# Reshaping a nanobody against a probable chorismate pyruvate-lyase

The target is a probable chorismate pyruvate-lyase from Methylococcaceae.

Target sequence: MESWVFERGSLTRRLKAACGADFNVRVIRQGFAHPFPDEALLLKLRSGRRALVREVELRSRERRLVLARSVLPAQTLKGAGRRLAHLGNRPLGEILFASRRPRRHGFEAALAEDRHWRPAVRAGSGSAGPVWGRRSLYSIAGRPLLVAEFFLPAVLSVPESA

Starting nanobody, numbered sequentially along the chain: QVQLVESGGSLVQPGGSLRLSCAASGRSFSTYTMGWFRQAPGKEREFVAAITPAGLGPNYADSAKGRFTLSRDNTKNTVYLQMNSLKPDDTAVYYCAARRSFSPSSREEDYDYWGQGTQVTVSS

Every structure and effect on binding here is a computed estimate, and none has been measured.

## CDR2 and the target's Glu108 strand

For the Ala54Phe and Arg99Leu mutant, predicted affinity falls sharply relative to the starting binder, the first parent sequence. The binder's Ala54 rests on target Glu108, with a backbone hydrogen bond, while its Arg99 has no steady partner. The mutant has no reliable pose, so contacts cannot show which replacement matters.

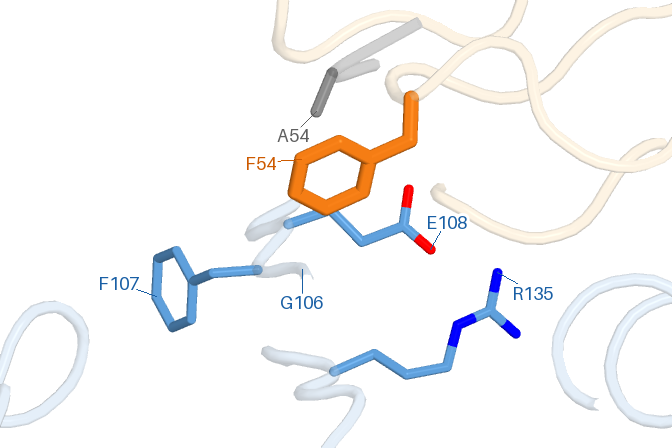
Ala54Phe near target Glu108 and Arg135, with the old side chain gray, the new one orange and target residues blue. Dashes in these pictures mark polar contacts in a single prediction; the text goes by what most predictions agree on, which may be fewer bonds.

Predicted binding with Gly55Asn, Leu56Gln and Phe102Ile worsens greatly, again without a trustworthy pose. In the parent, Gly55 only grazes the target, but Leu56 lies against target Leu42 and Glu108, and Phe102 covers target Ala110, Gly133, Arg134, Arg135 and Phe150. Disturbing both hydrophobic contacts is a plausible cause.

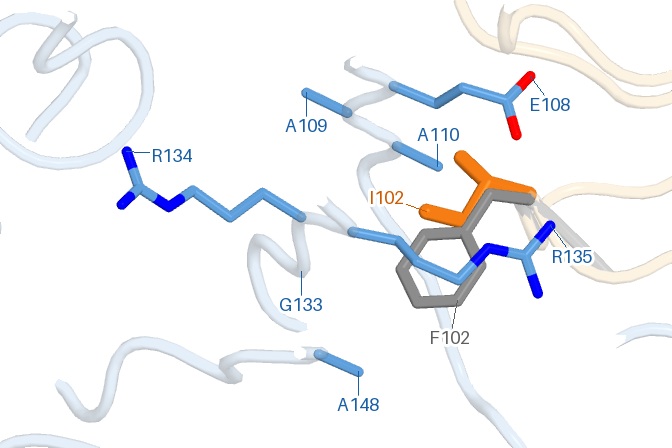
Phe102Ile, laid onto the parent's pose, near target Ala110, Gly133 and Arg135.

## The target helix at Asp38, Leu41 and Leu42

Bearing Gly57Leu, Asn59Phe and Pro104Leu, the binder is predicted to bind much more strongly. Positions 57 and 59 previously just brushed the target. Now Leu57 nestles against target Asp38, Leu41 and Leu42, and Phe59 meets Leu41. Leu104 adds a backbone hydrogen bond to target Asp38, while binder Ser103 loses its bond there. Covering the helix's leucines probably helps, though no replacement is isolated. All three join the parent sequence.

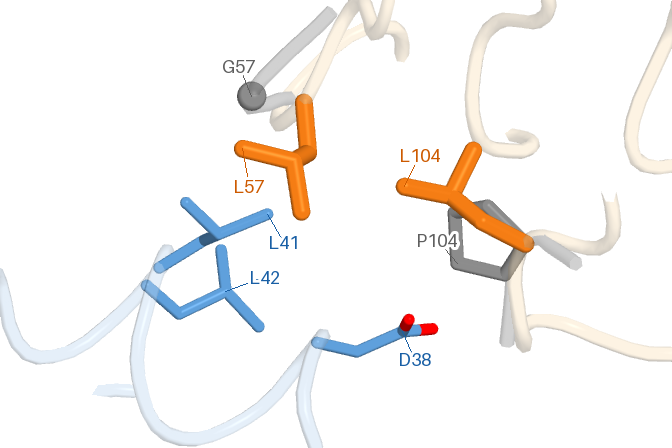
Gly57Leu and Pro104Leu beside target Asp38, Leu41 and Leu42.

For the Leu56Lys and Leu57His mutant, predicted affinity drops steeply, and no dependable pose emerges. The parent's leucines span the target's helix and its strand from Gly106 to Glu108. Charged or polar side chains likely suit this stretch poorly, even with acidic residues nearby.

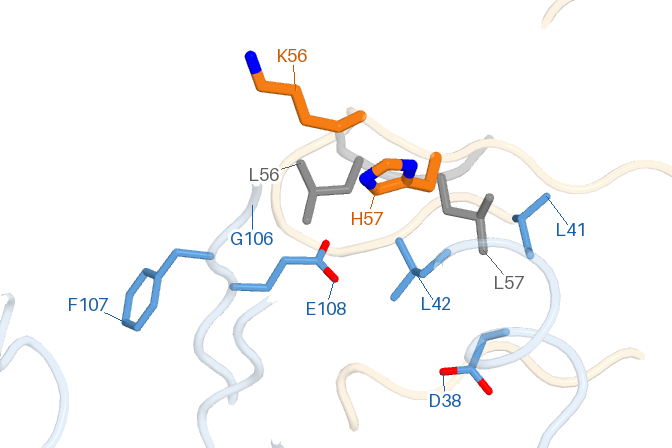
Leu56Lys and Leu57His near target Leu41, Leu42 and Glu108.

## The target's sheet and His116

Modelled binding with Thr31Ser, Ala54Tyr and Phe102Met worsens greatly, and the pose shifts. Tyr54 keeps alanine's contacts with target Glu108, but Ser31 loses threonine's hold on target Ala109 and Trp132. Met102 only skims the surface that phenylalanine covered, suggesting that a flexible chain cannot stand in for the flat ring.

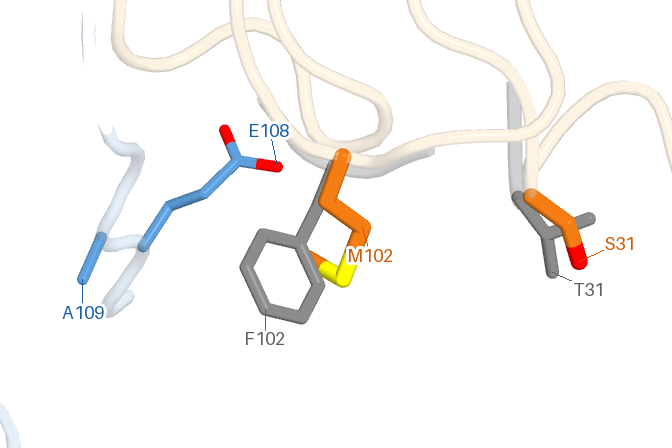
Phe102Met and Thr31Ser near target Glu108 and Ala109, with the old binder laid onto the new pose.

Bearing Arg99Leu and Ser106Thr, the binder is expected to bind more strongly. In the current parent, Arg99 hydrogen-bonds to target His116, and leucine packs against it instead. Binder Arg100 and Asp110 gain backbone hydrogen bonds to target Glu113 and Arg115, respectively, so CDR3 may be seating better. Position 106 has no steady contact either way. Both replacements carry forward, showing that Arg99Leu, also in the first mutant, is acceptable in this setting.

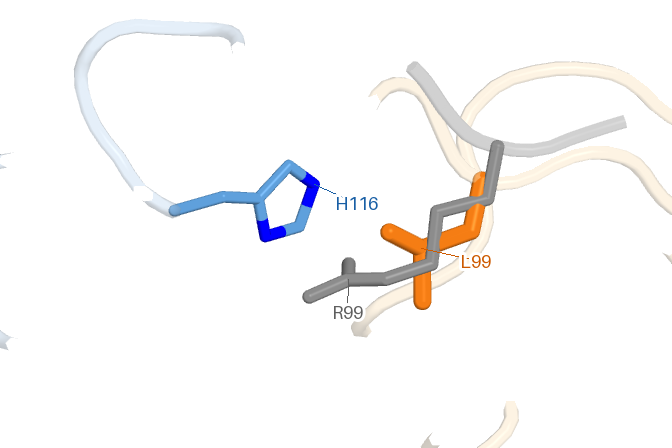
Arg99Leu beside target His116.

For the Ser28Thr, Ala54Phe and Arg107Thr mutant, computed affinity falls. Positions 28 and 107 make no lasting contact before or after. The pose shifts, and Phe54 reaches target Ala110, Gly133, Arg134 and Arg135, the patch binder Phe102 occupies in the parent. Hydrogen bonds from binder positions 52 and 54 to target Glu108 disappear, perhaps outweighing the new packing.

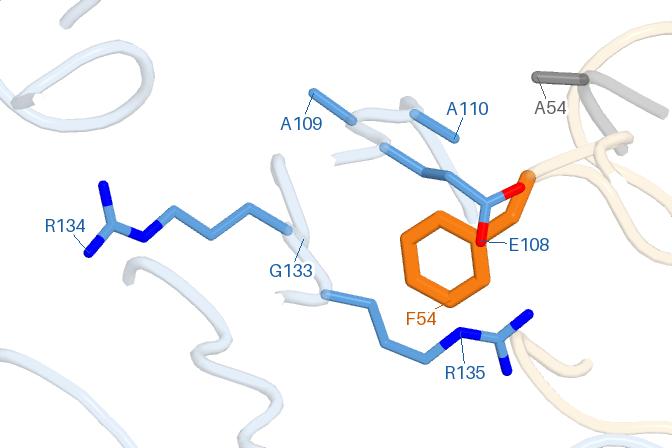
Ala54Phe near target Glu108, Ala110 and Arg135, with the old binder laid onto the new pose.

## Around target Asp38, Glu108 and Arg115

Predicted binding with Leu56Arg, Phe59Leu and Ser103Asp worsens considerably. Arg56 hydrogen-bonds to the target's His105 backbone but gives up leucine's contacts with target Leu42 and Glu108. Leu59 loses touch with target Leu41. Asp103 forms a salt bridge with target Arg118, yet sits near the like-charged target Asp38, which serine merely grazed. The new polar bonds apparently cannot repay these costs.

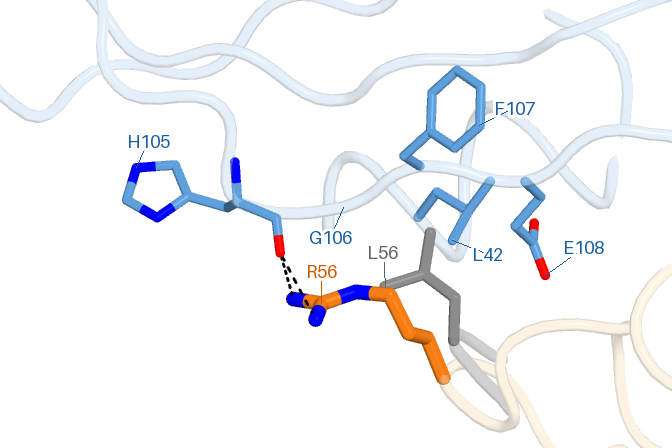
Leu56Arg near target Leu42, His105 and Gly106.

Bearing Phe102Glu, Asp110Trp and Asp112Trp, the binder is predicted to bind far less strongly and has no reliable pose. The mutant puts a charge in place of the Phe102 ring. It also removes binder Asp112's salt bridge to target Arg115 and adds bulk where binder Asp110 makes backbone hydrogen bonds to target Arg115 and His116. Any of these could hurt.

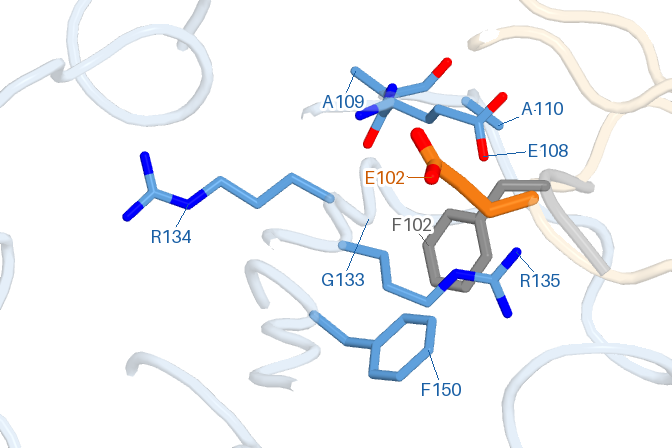
Phe102Glu, laid onto the parent's pose, near target Ala110, Arg135 and Phe150.

For the Ala54Gly and Leu104Gly mutant, predicted affinity declines. Gly54 retains the backbone hydrogen bond to target Glu108 but loses alanine's packing, and Gly104 loses the bond to target Asp38. Glycine's flexibility may loosen both loops.

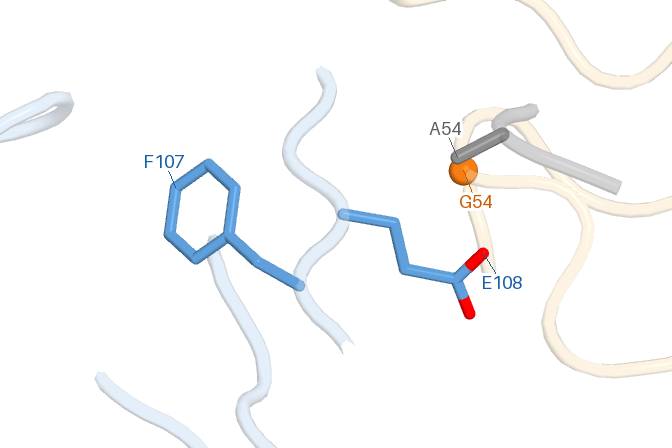
Ala54Gly beside target Phe107 and Glu108.

## The target's Trp132 and the Glu108 strand

Computed binding with Thr31Trp and Thr52Tyr worsens greatly, leaving no convincing pose. The parent's Thr31 sits against target Ala110 and Trp132, and its Thr52 hydrogen-bonds to target Glu108. Large rings may not fit these close contacts.

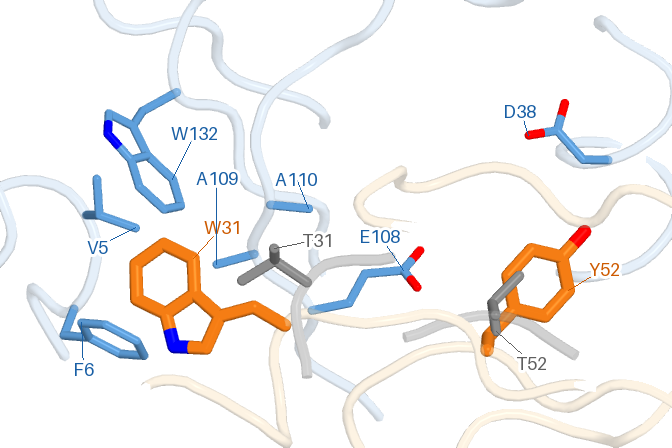
Thr31Trp and Thr52Tyr near target Glu108, Ala110 and Trp132.

Bearing Leu56Asn, Phe102Glu and Ser103Lys, the binder is expected to bind much less strongly. In a different pose, Lys103 forms a salt bridge with target Glu108, but Asn56 has no steady partner and Glu102 only brushes target Ala109. One charge pair seems a poor trade for the packing of Leu56 and Phe102.

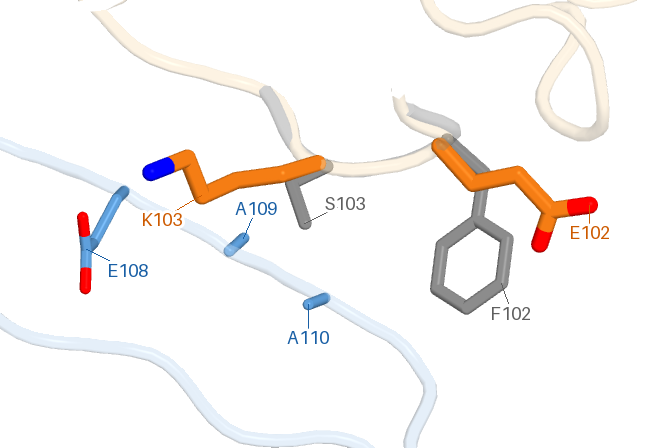
Phe102Glu and Ser103Lys near target Glu108, Ala109 and Ala110, with the old binder laid onto the new pose.

## Where CDR2 and CDR3 meet the target

For the Leu57Ile, Leu104Ile and Tyr111Asn mutant, modelled affinity falls. Ile57 touches the same helix residues as leucine, while Asn111 loses tyrosine's faint contact with target Arg115. Ile104 lacks the backbone hydrogen bond to target Asp38. Since glycine also loses it, leucine may hold this backbone in a more suitable shape.

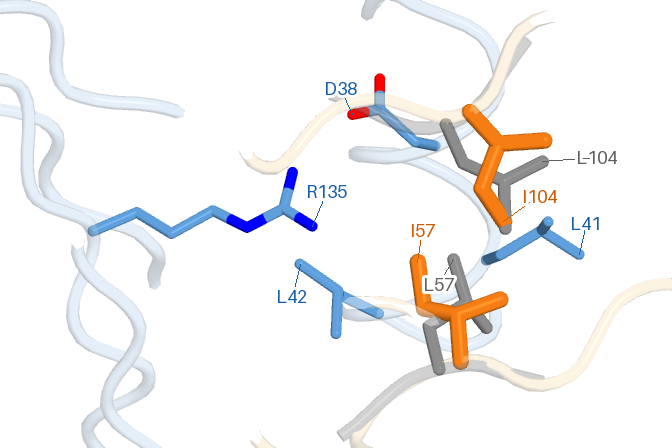
Leu57Ile and Leu104Ile near target Asp38, Leu41 and Leu42.

Predicted binding with Pro53Trp and Asp110Gln worsens sharply, and the pose is uncertain. The parent's Pro53 only grazes target Glu108 and Ala109, but proline may brace CDR2. Glutamine also removes the negative charge of binder Asp110 beside target Arg115. The two effects cannot be separated.

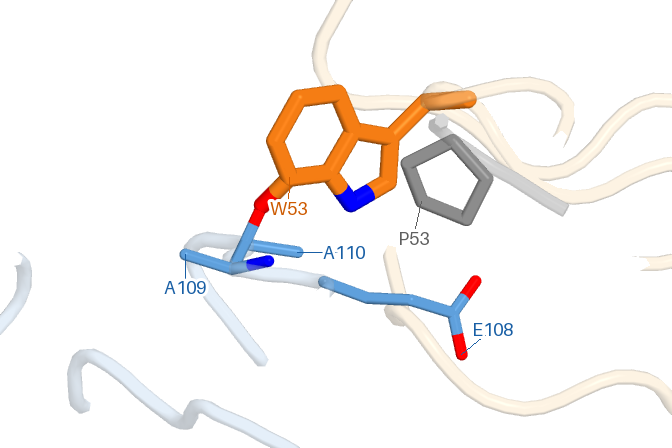
Pro53Trp near target Glu108, Ala109 and Ala110.

Bearing Leu57Ile, Ser101Ala and Ser103Arg, the binder is predicted to bind less strongly. Ile57 keeps its helix contacts, Ala101 rests on target His116 as serine did, and Arg103, like serine, hardly reaches target Asp38. The contacts do not explain the decline.

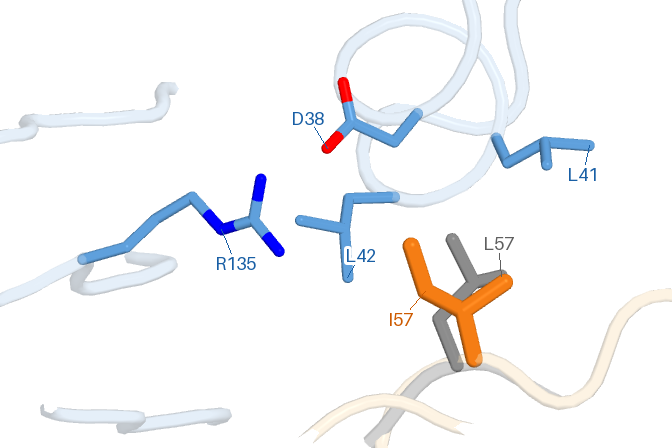
Leu57Ile near target Asp38, Leu41 and Leu42.

For the Thr52Pro, Arg100Tyr and Asp110Phe mutant, predicted affinity drops steeply, with no credible pose. Proline lacks the hydroxyl of Thr52, the binder's hydrogen-bond partner for target Glu108. Tyrosine cannot keep binder Arg100's salt bridge to target Glu113, and phenylalanine removes an acid beside target Arg115. Losing these polar matches probably contributes.

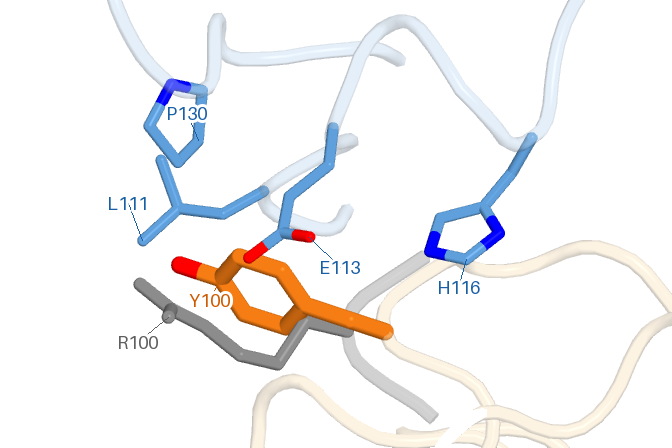
Arg100Tyr near target Glu113 and His116.

Predicted binding with Ala54Phe, Pro58Ile and Arg107Thr improves, and this mutant becomes the parent sequence. Phe54 keeps alanine's backbone hydrogen bond to target Glu108 and extends its packing to target Phe6, Phe107 and Ala109. Positions 58 and 107 still have no steady contact. The earlier, less favorable mutant sharing Ala54Phe and Arg107Thr had Ser28Thr instead of Pro58Ile. Removing the proline may let the ring settle without shifting the pose, though Ser28Thr could also explain the difference.

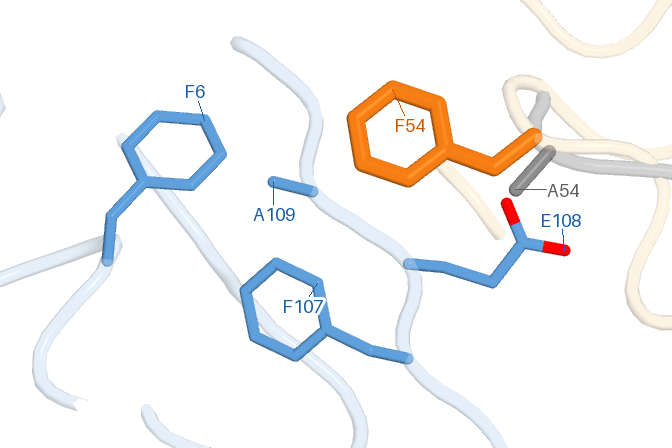
Ala54Phe beside target Phe6, Phe107, Glu108 and Ala109.

## The whole interface

The best design carries Ala54Phe, Gly57Leu, Pro58Ile, Asn59Phe, Arg99Leu, Pro104Leu, Ser106Thr and Arg107Thr. It is predicted to bind far more strongly than the starting nanobody, with a confidently modelled interface.

Final sequence: QVQLVESGGSLVQPGGSLRLSCAASGRSFSTYTMGWFRQAPGKEREFVAAITPFGLLIFYADSAKGRFTLSRDNTKNTVYLQMNSLKPDDTAVYYCAALRSFSLSTTEEDYDYWGQGTQVTVSS

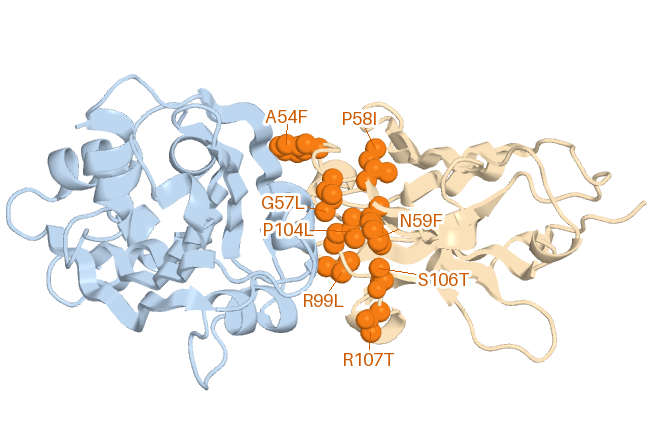
The final complex, with the target pale blue, the binder pale orange and side chains that differ from the start as orange spheres.

The predictions favor hydrophobic coverage of the target's helix and sheet. Binder Leu56, Leu57 and Phe59 together cover target Leu41 and Leu42, and Phe102 lays its ring across target Ala110, Gly133, Arg134, Arg135 and Phe150. Phenylalanine at binder position 54 can reach target Phe6 and Phe107, but is favored only in the mutant that also has Ile58.

Around that core, the predictions favor small threonines at binder positions 31 and 52, facing target Trp132 and Glu108, and leucines at 99 and 104, facing target His116 and Asp38. They also favor matched charges, with binder Arg100 opposite target Glu113, and binder Asp110 and Asp112 beside target Arg115.

The mutants predicted to fare poorly suggest avoiding polar side chains at binder position 56, loss of the ring at 102, bulk at 31, 52 or 53, and added charge at 103. Because every mutant combines replacements, these preferences are inferences, best supported at positions such as 56 and 102, where several alternatives point the same way.